# Substitution Problems: A Nanobody Against an HMA Domain-Containing Protein

The target is an HMA domain-containing protein from Dyadobacter; the binder is a nanobody. Every structure and binding outcome here is the output of computational prediction, not of laboratory measurement. Numbering is sequential along each chain.

Target: MVEIFKTNVEKPNQARILINLIQLTFNGYAATFDLEDCDKVLRIKSADCEICAKSVIRVIRQSGFQAEILEDENQTTTLYSTKLSSLFQ

Starting nanobody, the first reference: QVQLVESGGGLVQAGGSLRLSCAASGSTFIFDIMGWYRQAPGKQREVVATSYSGGRTRYADSVKGRFTISRDNDKNTVDLQMNNLKPEDTADYYCRASQISLSGINYDYWGQGTQVTVSS

## G55R + I100E + N106Y

In the reference, CDR2 residue G55 makes only slight contact with target D72. In CDR3, I100 packs against target A30, A31, T32 and K45 and forms a backbone hydrogen bond to K45, while N106 hydrogen-bonds to target R43. Does G55R + I100E + N106Y leave binding unchanged?

Result: No, binding is predicted to go down, and by a large margin. The reference stays. The model finds no reliable placement for this design, so there are no new contacts to read. One plausible factor is E100, whose charge suits the apolar A30 and A31 poorly, but the three substitutions are not separated.

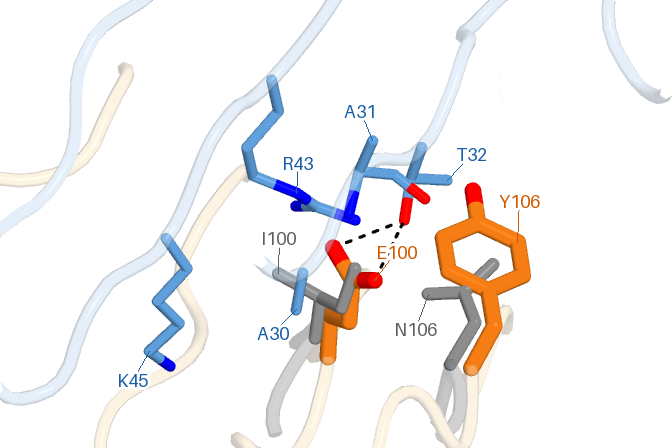
Close-up of I100E and N106Y (old side chains gray, new ones orange, target blue), with target residues A30, A31, T32, R43 and K45 drawn. These views use one predicted model apiece and draw its polar contacts as dashes; the text goes by what most predictions agree on, which may be fewer bonds.

## I33Y + I100L + L102Y

I33, in CDR1, packs on target R43. I100 has the contacts described above, and L102, also in CDR3, packs on target K45, S46 and A47. How does the I33Y + I100L + L102Y variant stack up against the reference on binding?

Result: Roughly level, by prediction, so the reference stays. L100 and Y102 reproduce the contacts of the residues they replace, while Y33 touches target D34 and R43 only lightly. Binder Y52 gains packing on R43, and N106 gains packing on T32. The likely reason for the small change is that all three positions remain largely hydrophobic.

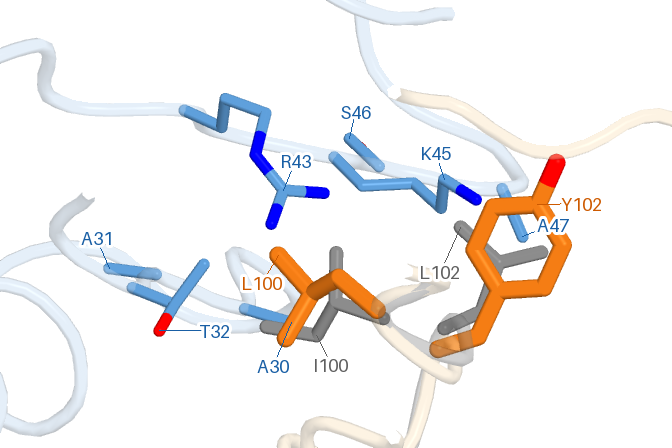
Close-up of I100L and L102Y, with target residues A30, A31, T32, R43, K45, S46 and A47 drawn.

## L102F

This design changes L102 alone, the CDR3 residue packed on target K45, S46 and A47. Would the L102F variant hurt the binder's grip on the target?

Result: Yes, it is predicted to weaken binding, and the reference stays. F102 packs on the same three target residues as leucine did, so the contacts do not explain the loss.

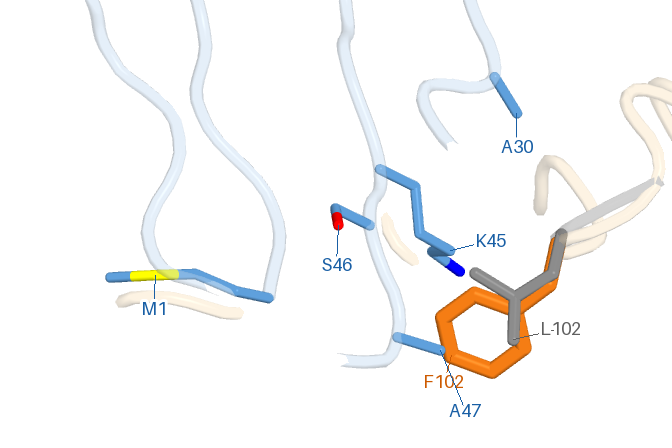
Close-up of L102F, with target residues M1, A30, K45, S46 and A47 drawn.

## T57H

T57 sits in CDR2. Its backbone hydrogen-bonds to target D72 and to the backbone of E73, and its side chain hydrogen-bonds to D72 and N74. What happens to affinity for the target when T57H is introduced into the binder?

Result: Affinity is predicted to hold steady, and the reference stays. H57 keeps the backbone hydrogen bonds, loses those of the side chain, and packs on N74 instead. The new packing probably offsets the lost polar contacts.

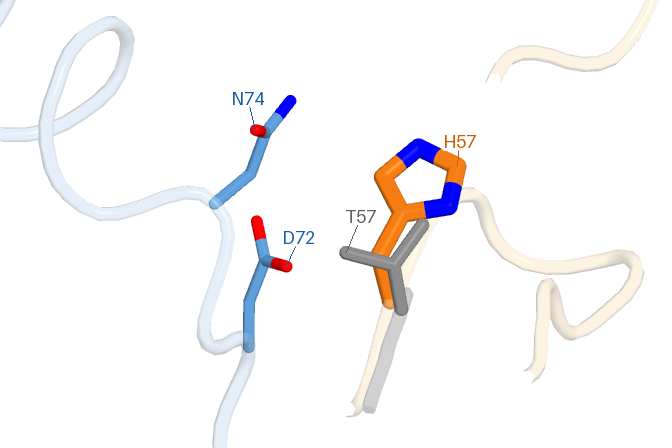
Close-up of T57H, with target residues D72 and N74 drawn.

## R58L

R58, in CDR2, forms salt bridges with target D39 and E73, packs on L70 and E73, and hydrogen-bonds through its side chain to the backbone of E71. It also lies near the like-charged K6. How does R58L alter the way the binder recognises the target?

Result: Recognition is predicted to worsen, and the reference stays. L58 still packs on L70 and E73, but the salt bridges and the hydrogen bond are gone. Y52 also loses its hydrogen bond to D37 and its packing on L70, and V47 loses packing on C38. In this reference, leucine's packing probably does not repay the lost charge pairing.

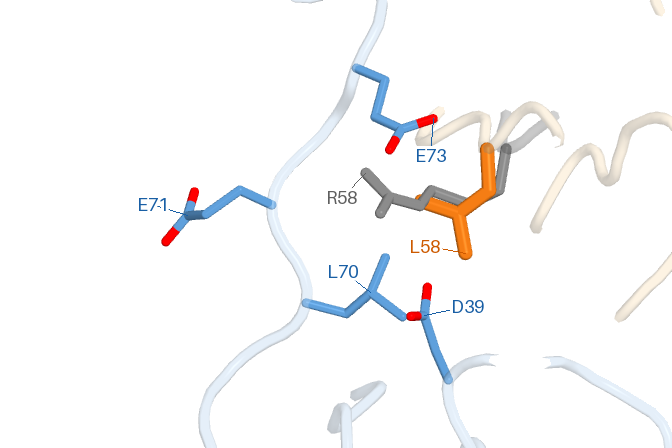
Close-up of R58L, with target residues D39, L70, E71 and E73 drawn.

## I33V + R58S + Y59L

I33 packs on target R43, and R58 has the salt bridges and other contacts just described. Y59, the next residue in CDR2, forms a backbone hydrogen bond to target E73. What is I33V + R58S + Y59L likely to do to binding?

Result: Likely diminish it, according to the model, so the reference stays. V33 still packs on R43, but S58 only grazes D39 and E73, and L59 has light contact with E73 and Q75 in place of its hydrogen bond. Serine is short and uncharged, so lost charge pairing at 58 may contribute, though the design cannot assign the blame.

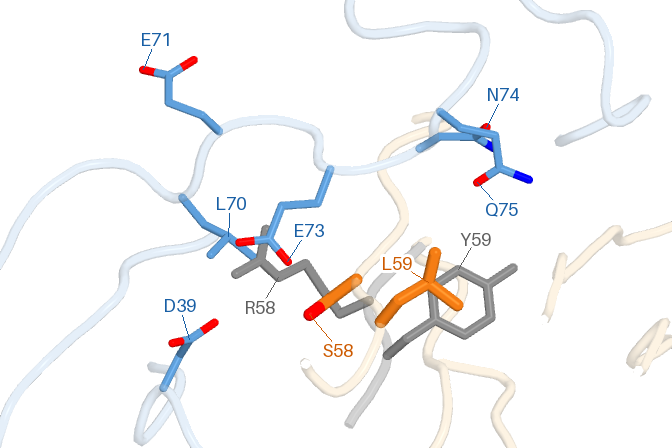
Close-up of R58S and Y59L, with target residues D39, L70, E71, E73, N74 and Q75 drawn.

## R56K + T57H + I100M

R56, in CDR2, forms a salt bridge with target E3, packs on I4 and D72, and hydrogen-bonds through its side chain to the backbone of L70. T57 and I100 are still as in the starting nanobody. Does R56K + T57H + I100M leave binding unchanged?

Result: No, binding is predicted to go up, and this design becomes the reference. K56 keeps the hydrogen bond to L70 and the packing on D72 but loses its contacts with E3 and I4. H57 again packs on N74. M100 keeps all of isoleucine's contacts and adds packing on R43, perhaps because its side chain is longer. T57H alone was neutral; R56K and I100M are not separated.

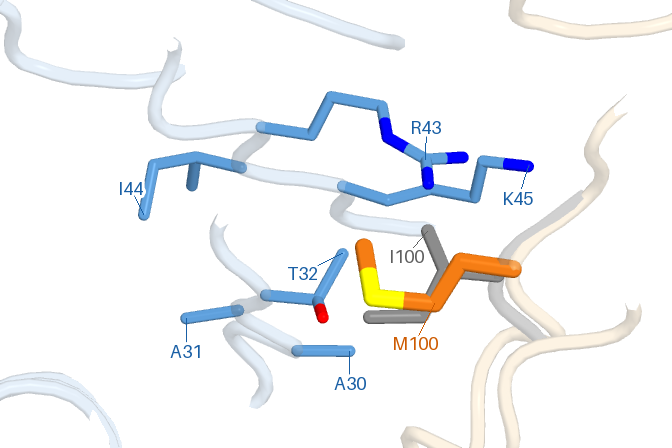
Close-up of I100M, with target residues A30, A31, T32, R43, I44 and K45 drawn.

## G54N + R58L + L102F

G54, in CDR2, has no lasting contact with the target. R58 retains its salt bridges with D39 and E73, and L102 packs on K45, S46 and A47. How does the G54N + R58L + L102F variant stack up against the reference on binding?

Result: Ahead of it, by prediction, and it becomes the reference. N54 packs on target V2 and hydrogen-bonds through its side chain to the backbone there. L58 packs on I4, L70 and E73, F102 keeps leucine's contacts, and K56 regains a salt bridge with E3. R58L and L102F each scored worse alone in the starting nanobody, so N54's new polar contact may help, or the changed surroundings may matter.

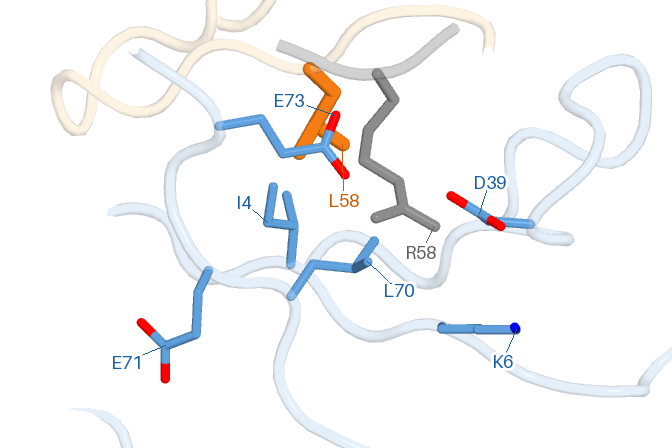
Close-up of R58L, with target residues I4, K6, D39, L70, E71 and E73 drawn.

## Y52I

Y52, in CDR2, now packs on target I4. Would the Y52I variant hurt the binder's grip on the target?

Result: Yes, it is predicted to weaken binding severely, and the reference stays. I52 packs on both V2 and I4, so simple contact is not what is missing. D32 loses its salt bridge with R43, while M100 gains packing on V2. Isoleucine probably cannot replace the larger aromatic side chain, though the contacts alone do not account for so large a drop.

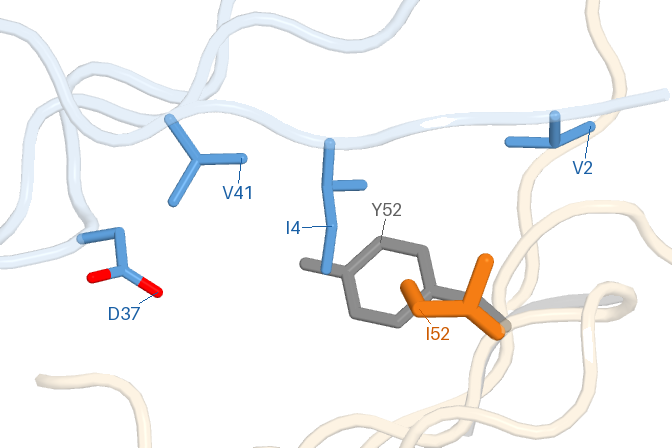
Close-up of Y52I, with target residues V2, I4, D37 and V41 drawn.

## Y52G + S53D + Y59V

All three positions are in CDR2. Y52 packs on target I4, S53 lightly touches V2, and Y59 packs on E73 while forming a backbone hydrogen bond to it. What happens to affinity for the target when Y52G + S53D + Y59V is introduced into the binder?

Result: Affinity is predicted to fall sharply, and the reference stays. The model does not settle on a trustworthy pose. Glycine has no side chain to pack on I4, which may contribute, but the substitutions are not separated.

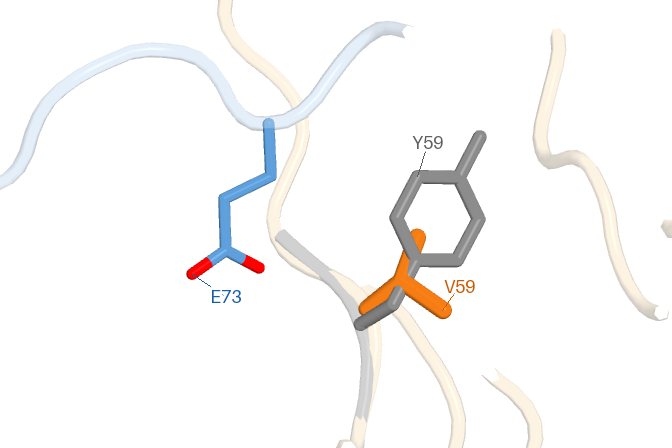
Close-up of Y59V, the variant laid onto the earlier design's pose, with target residue E73 drawn.

## Y52L + M100D + F102V

Y52 packs on target I4. In CDR3, M100 packs on A30, A31 and T32 with a backbone hydrogen bond to K45, and F102 packs on K45, S46 and A47. How does Y52L + M100D + F102V alter the way the binder recognises the target?

Result: Recognition is predicted to worsen greatly, and the reference stays. No dependable pose emerges. A charged D100 is probably a poor match for A30 and A31, but the other two substitutions may share the cost.

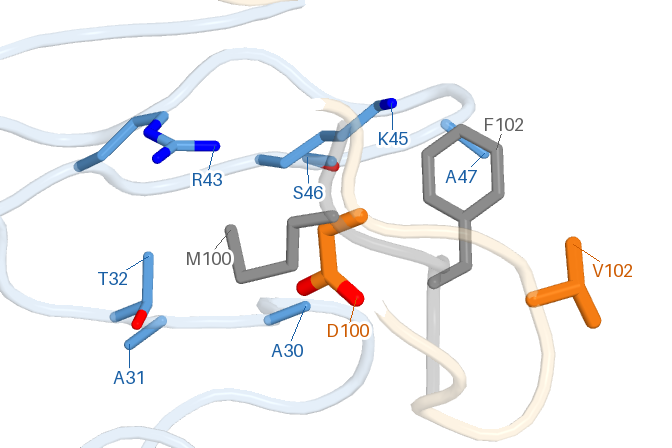
Close-up of M100D and F102V, the variant laid onto the earlier design's pose, with target residues A30, A31, T32, R43, K45, S46 and A47 drawn.

## S53I + Y59N + N106Y

S53 lightly touches target V2, Y59 packs on and hydrogen-bonds to E73, and N106 hydrogen-bonds to R43. What is S53I + Y59N + N106Y likely to do to binding?

Result: Likely diminish it, and the predicted drop is large; the reference stays. I53 gains packing on V2, but N59 keeps only the backbone hydrogen bond, and Y106 has just slight contact with D34 and R43. K56 also loses packing on I4 and E71. The smaller N59 probably cannot match tyrosine's packing, but no single substitution is isolated.

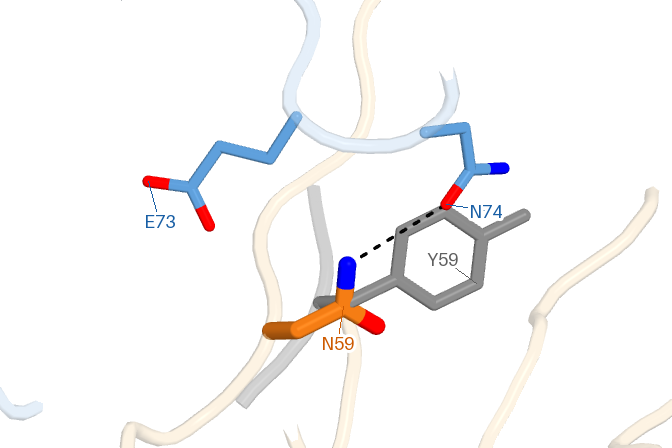
Close-up of Y59N, with target residues E73 and N74 drawn.

## D32Q + Y59A + S98A

D32, in CDR1, forms salt bridges with target R43 and K45. Y59 packs on and hydrogen-bonds to E73, and S98, in CDR3, hydrogen-bonds to R43. Does D32Q + Y59A + S98A leave binding unchanged?

Result: No, binding is predicted to go down by a wide margin, and the reference stays. The model offers no pose worth interpreting. Uncharged glutamine cannot form D32's salt bridges, a likely contributor among three changes.

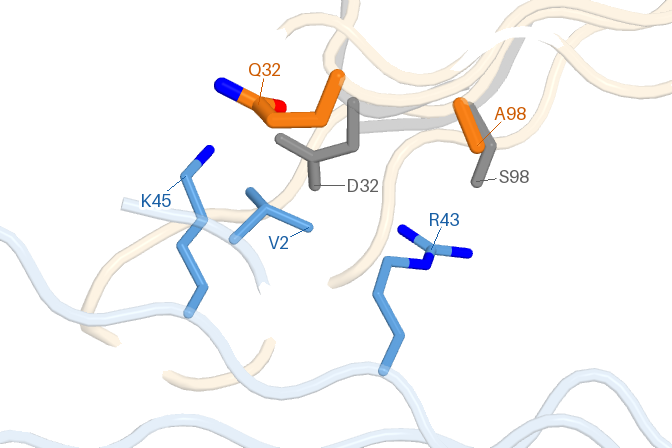
Close-up of D32Q and S98A, the variant laid onto the earlier design's pose, with target residues V2, R43 and K45 drawn.

## Y52D + H57F + N106F

Y52 packs on target I4. H57 packs on N74 and has backbone hydrogen bonds to D72 and E73, and N106 hydrogen-bonds to R43. How does the Y52D + H57F + N106F variant stack up against the reference on binding?

Result: Far behind it, by prediction, so the reference stays. Again the placement is too uncertain to yield contacts. D52 would set a charge near apolar I4, which may be part of the problem; the individual effects remain unknown.

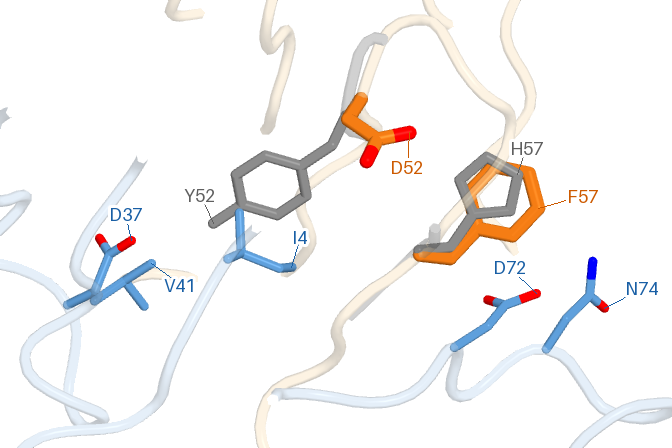
Close-up of H57F and Y52D, the variant laid onto the earlier design's pose, with target residues I4, D37, V41, D72 and N74 drawn.

## I33M

I33 is the CDR1 residue that packs on target R43. Would the I33M variant hurt the binder's grip on the target?

Result: No, it is predicted to improve it, and this design becomes the reference. M33 still packs on R43, and Y52 now does too. D32 gains packing on V2 but loses its salt bridge with R43, and N106 loses its hydrogen bond there. Methionine's longer, more flexible side chain may suit this spot, though the mixed contact changes do not prove it.

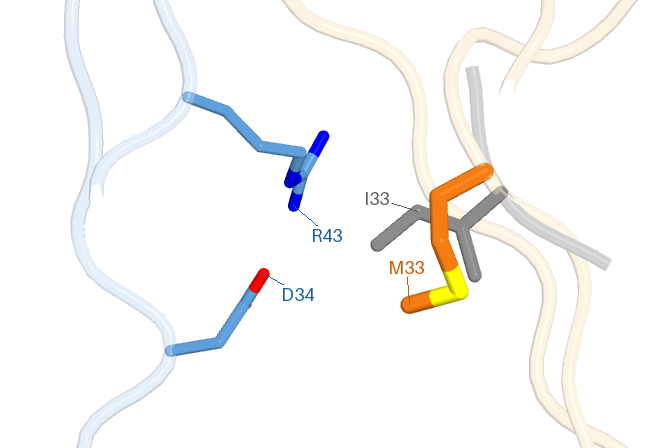
Close-up of I33M, with target residues D34 and R43 drawn.

## D32V + Y52S + K56A

D32 packs on target V2 and K45, with a salt bridge to K45. Y52 packs on I4 and R43. K56 forms a salt bridge with E3, packs on I4, L70, E71 and D72, and hydrogen-bonds through its side chain to the backbone of L70. What happens to affinity for the target when D32V + Y52S + K56A is introduced into the binder?

Result: Affinity is predicted to fall steeply, and the reference stays. The model gives no convincing pose. Removing the charges at 32 and 56 would abolish two salt bridges, a probable but unisolated cause.

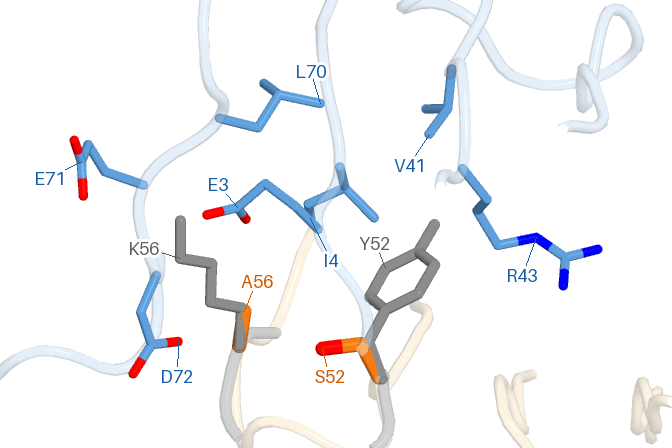
Close-up of K56A and Y52S, the variant laid onto the earlier design's pose, with target residues E3, I4, V41, R43, L70, E71 and D72 drawn.

## The Overall Best Design

The best design is the I33M variant, which also carries G54N, R56K, T57H, R58L, I100M and L102F. It is predicted to bind far better than the starting nanobody.

Final nanobody: QVQLVESGGGLVQAGGSLRLSCAASGSTFIFDMMGWYRQAPGKQREVVATSYSNGKHLYADSVKGRFTISRDNDKNTVDLQMNNLKPEDTADYYCRASQMSFSGINYDYWGQGTQVTVSS

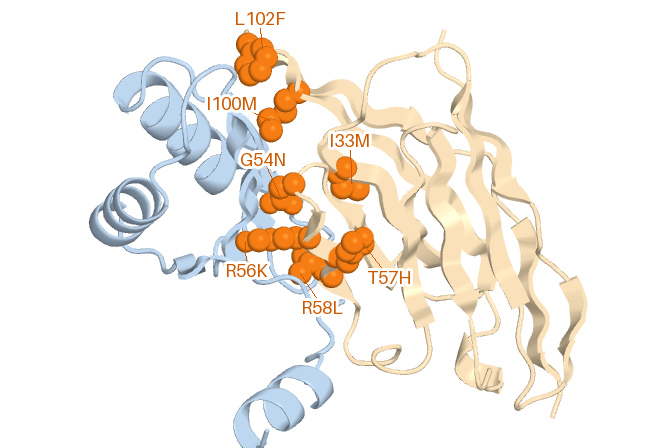
The whole final complex, with the target pale blue, the binder pale orange, and the side chains that differ from the start shown as orange spheres.

## What This Target Wants From a Binder

The predictions favor keeping tyrosine at 52, near target I4. Isoleucine alone is very costly there, and every design with glycine, leucine, aspartate or serine at 52 also fares far worse, though alongside other changes.

At 100, they favor an uncharged, hydrophobic side chain against A30, A31 and T32. Isoleucine, leucine and methionine all appear in designs that hold up, while both designs with an acid there fare far worse. Position 33 also suits a hydrophobic residue, with methionine the best supported.

Charge should complement the target: an acid at 32 faces K45, and a base at 56 can pair with E3. Designs that remove these charges do badly, but never through one change alone. Asparagine at 54 adds contacts with V2 in a design that improves.

Near D72 to N74, threonine and histidine at 57 appear interchangeable. Tyrosine at 59 is worth keeping, since every design that replaces it does worse, always in combination. Asparagine at 106 is also a cautious choice, as the designs with an aromatic there all fail alongside other changes.

Positions 58 and 102 depend on context. Leucine at 58 and phenylalanine at 102 each look harmful alone in the starting nanobody, yet both belong to the best design. A substitution that fails in one background may therefore merit another test after its neighbours change.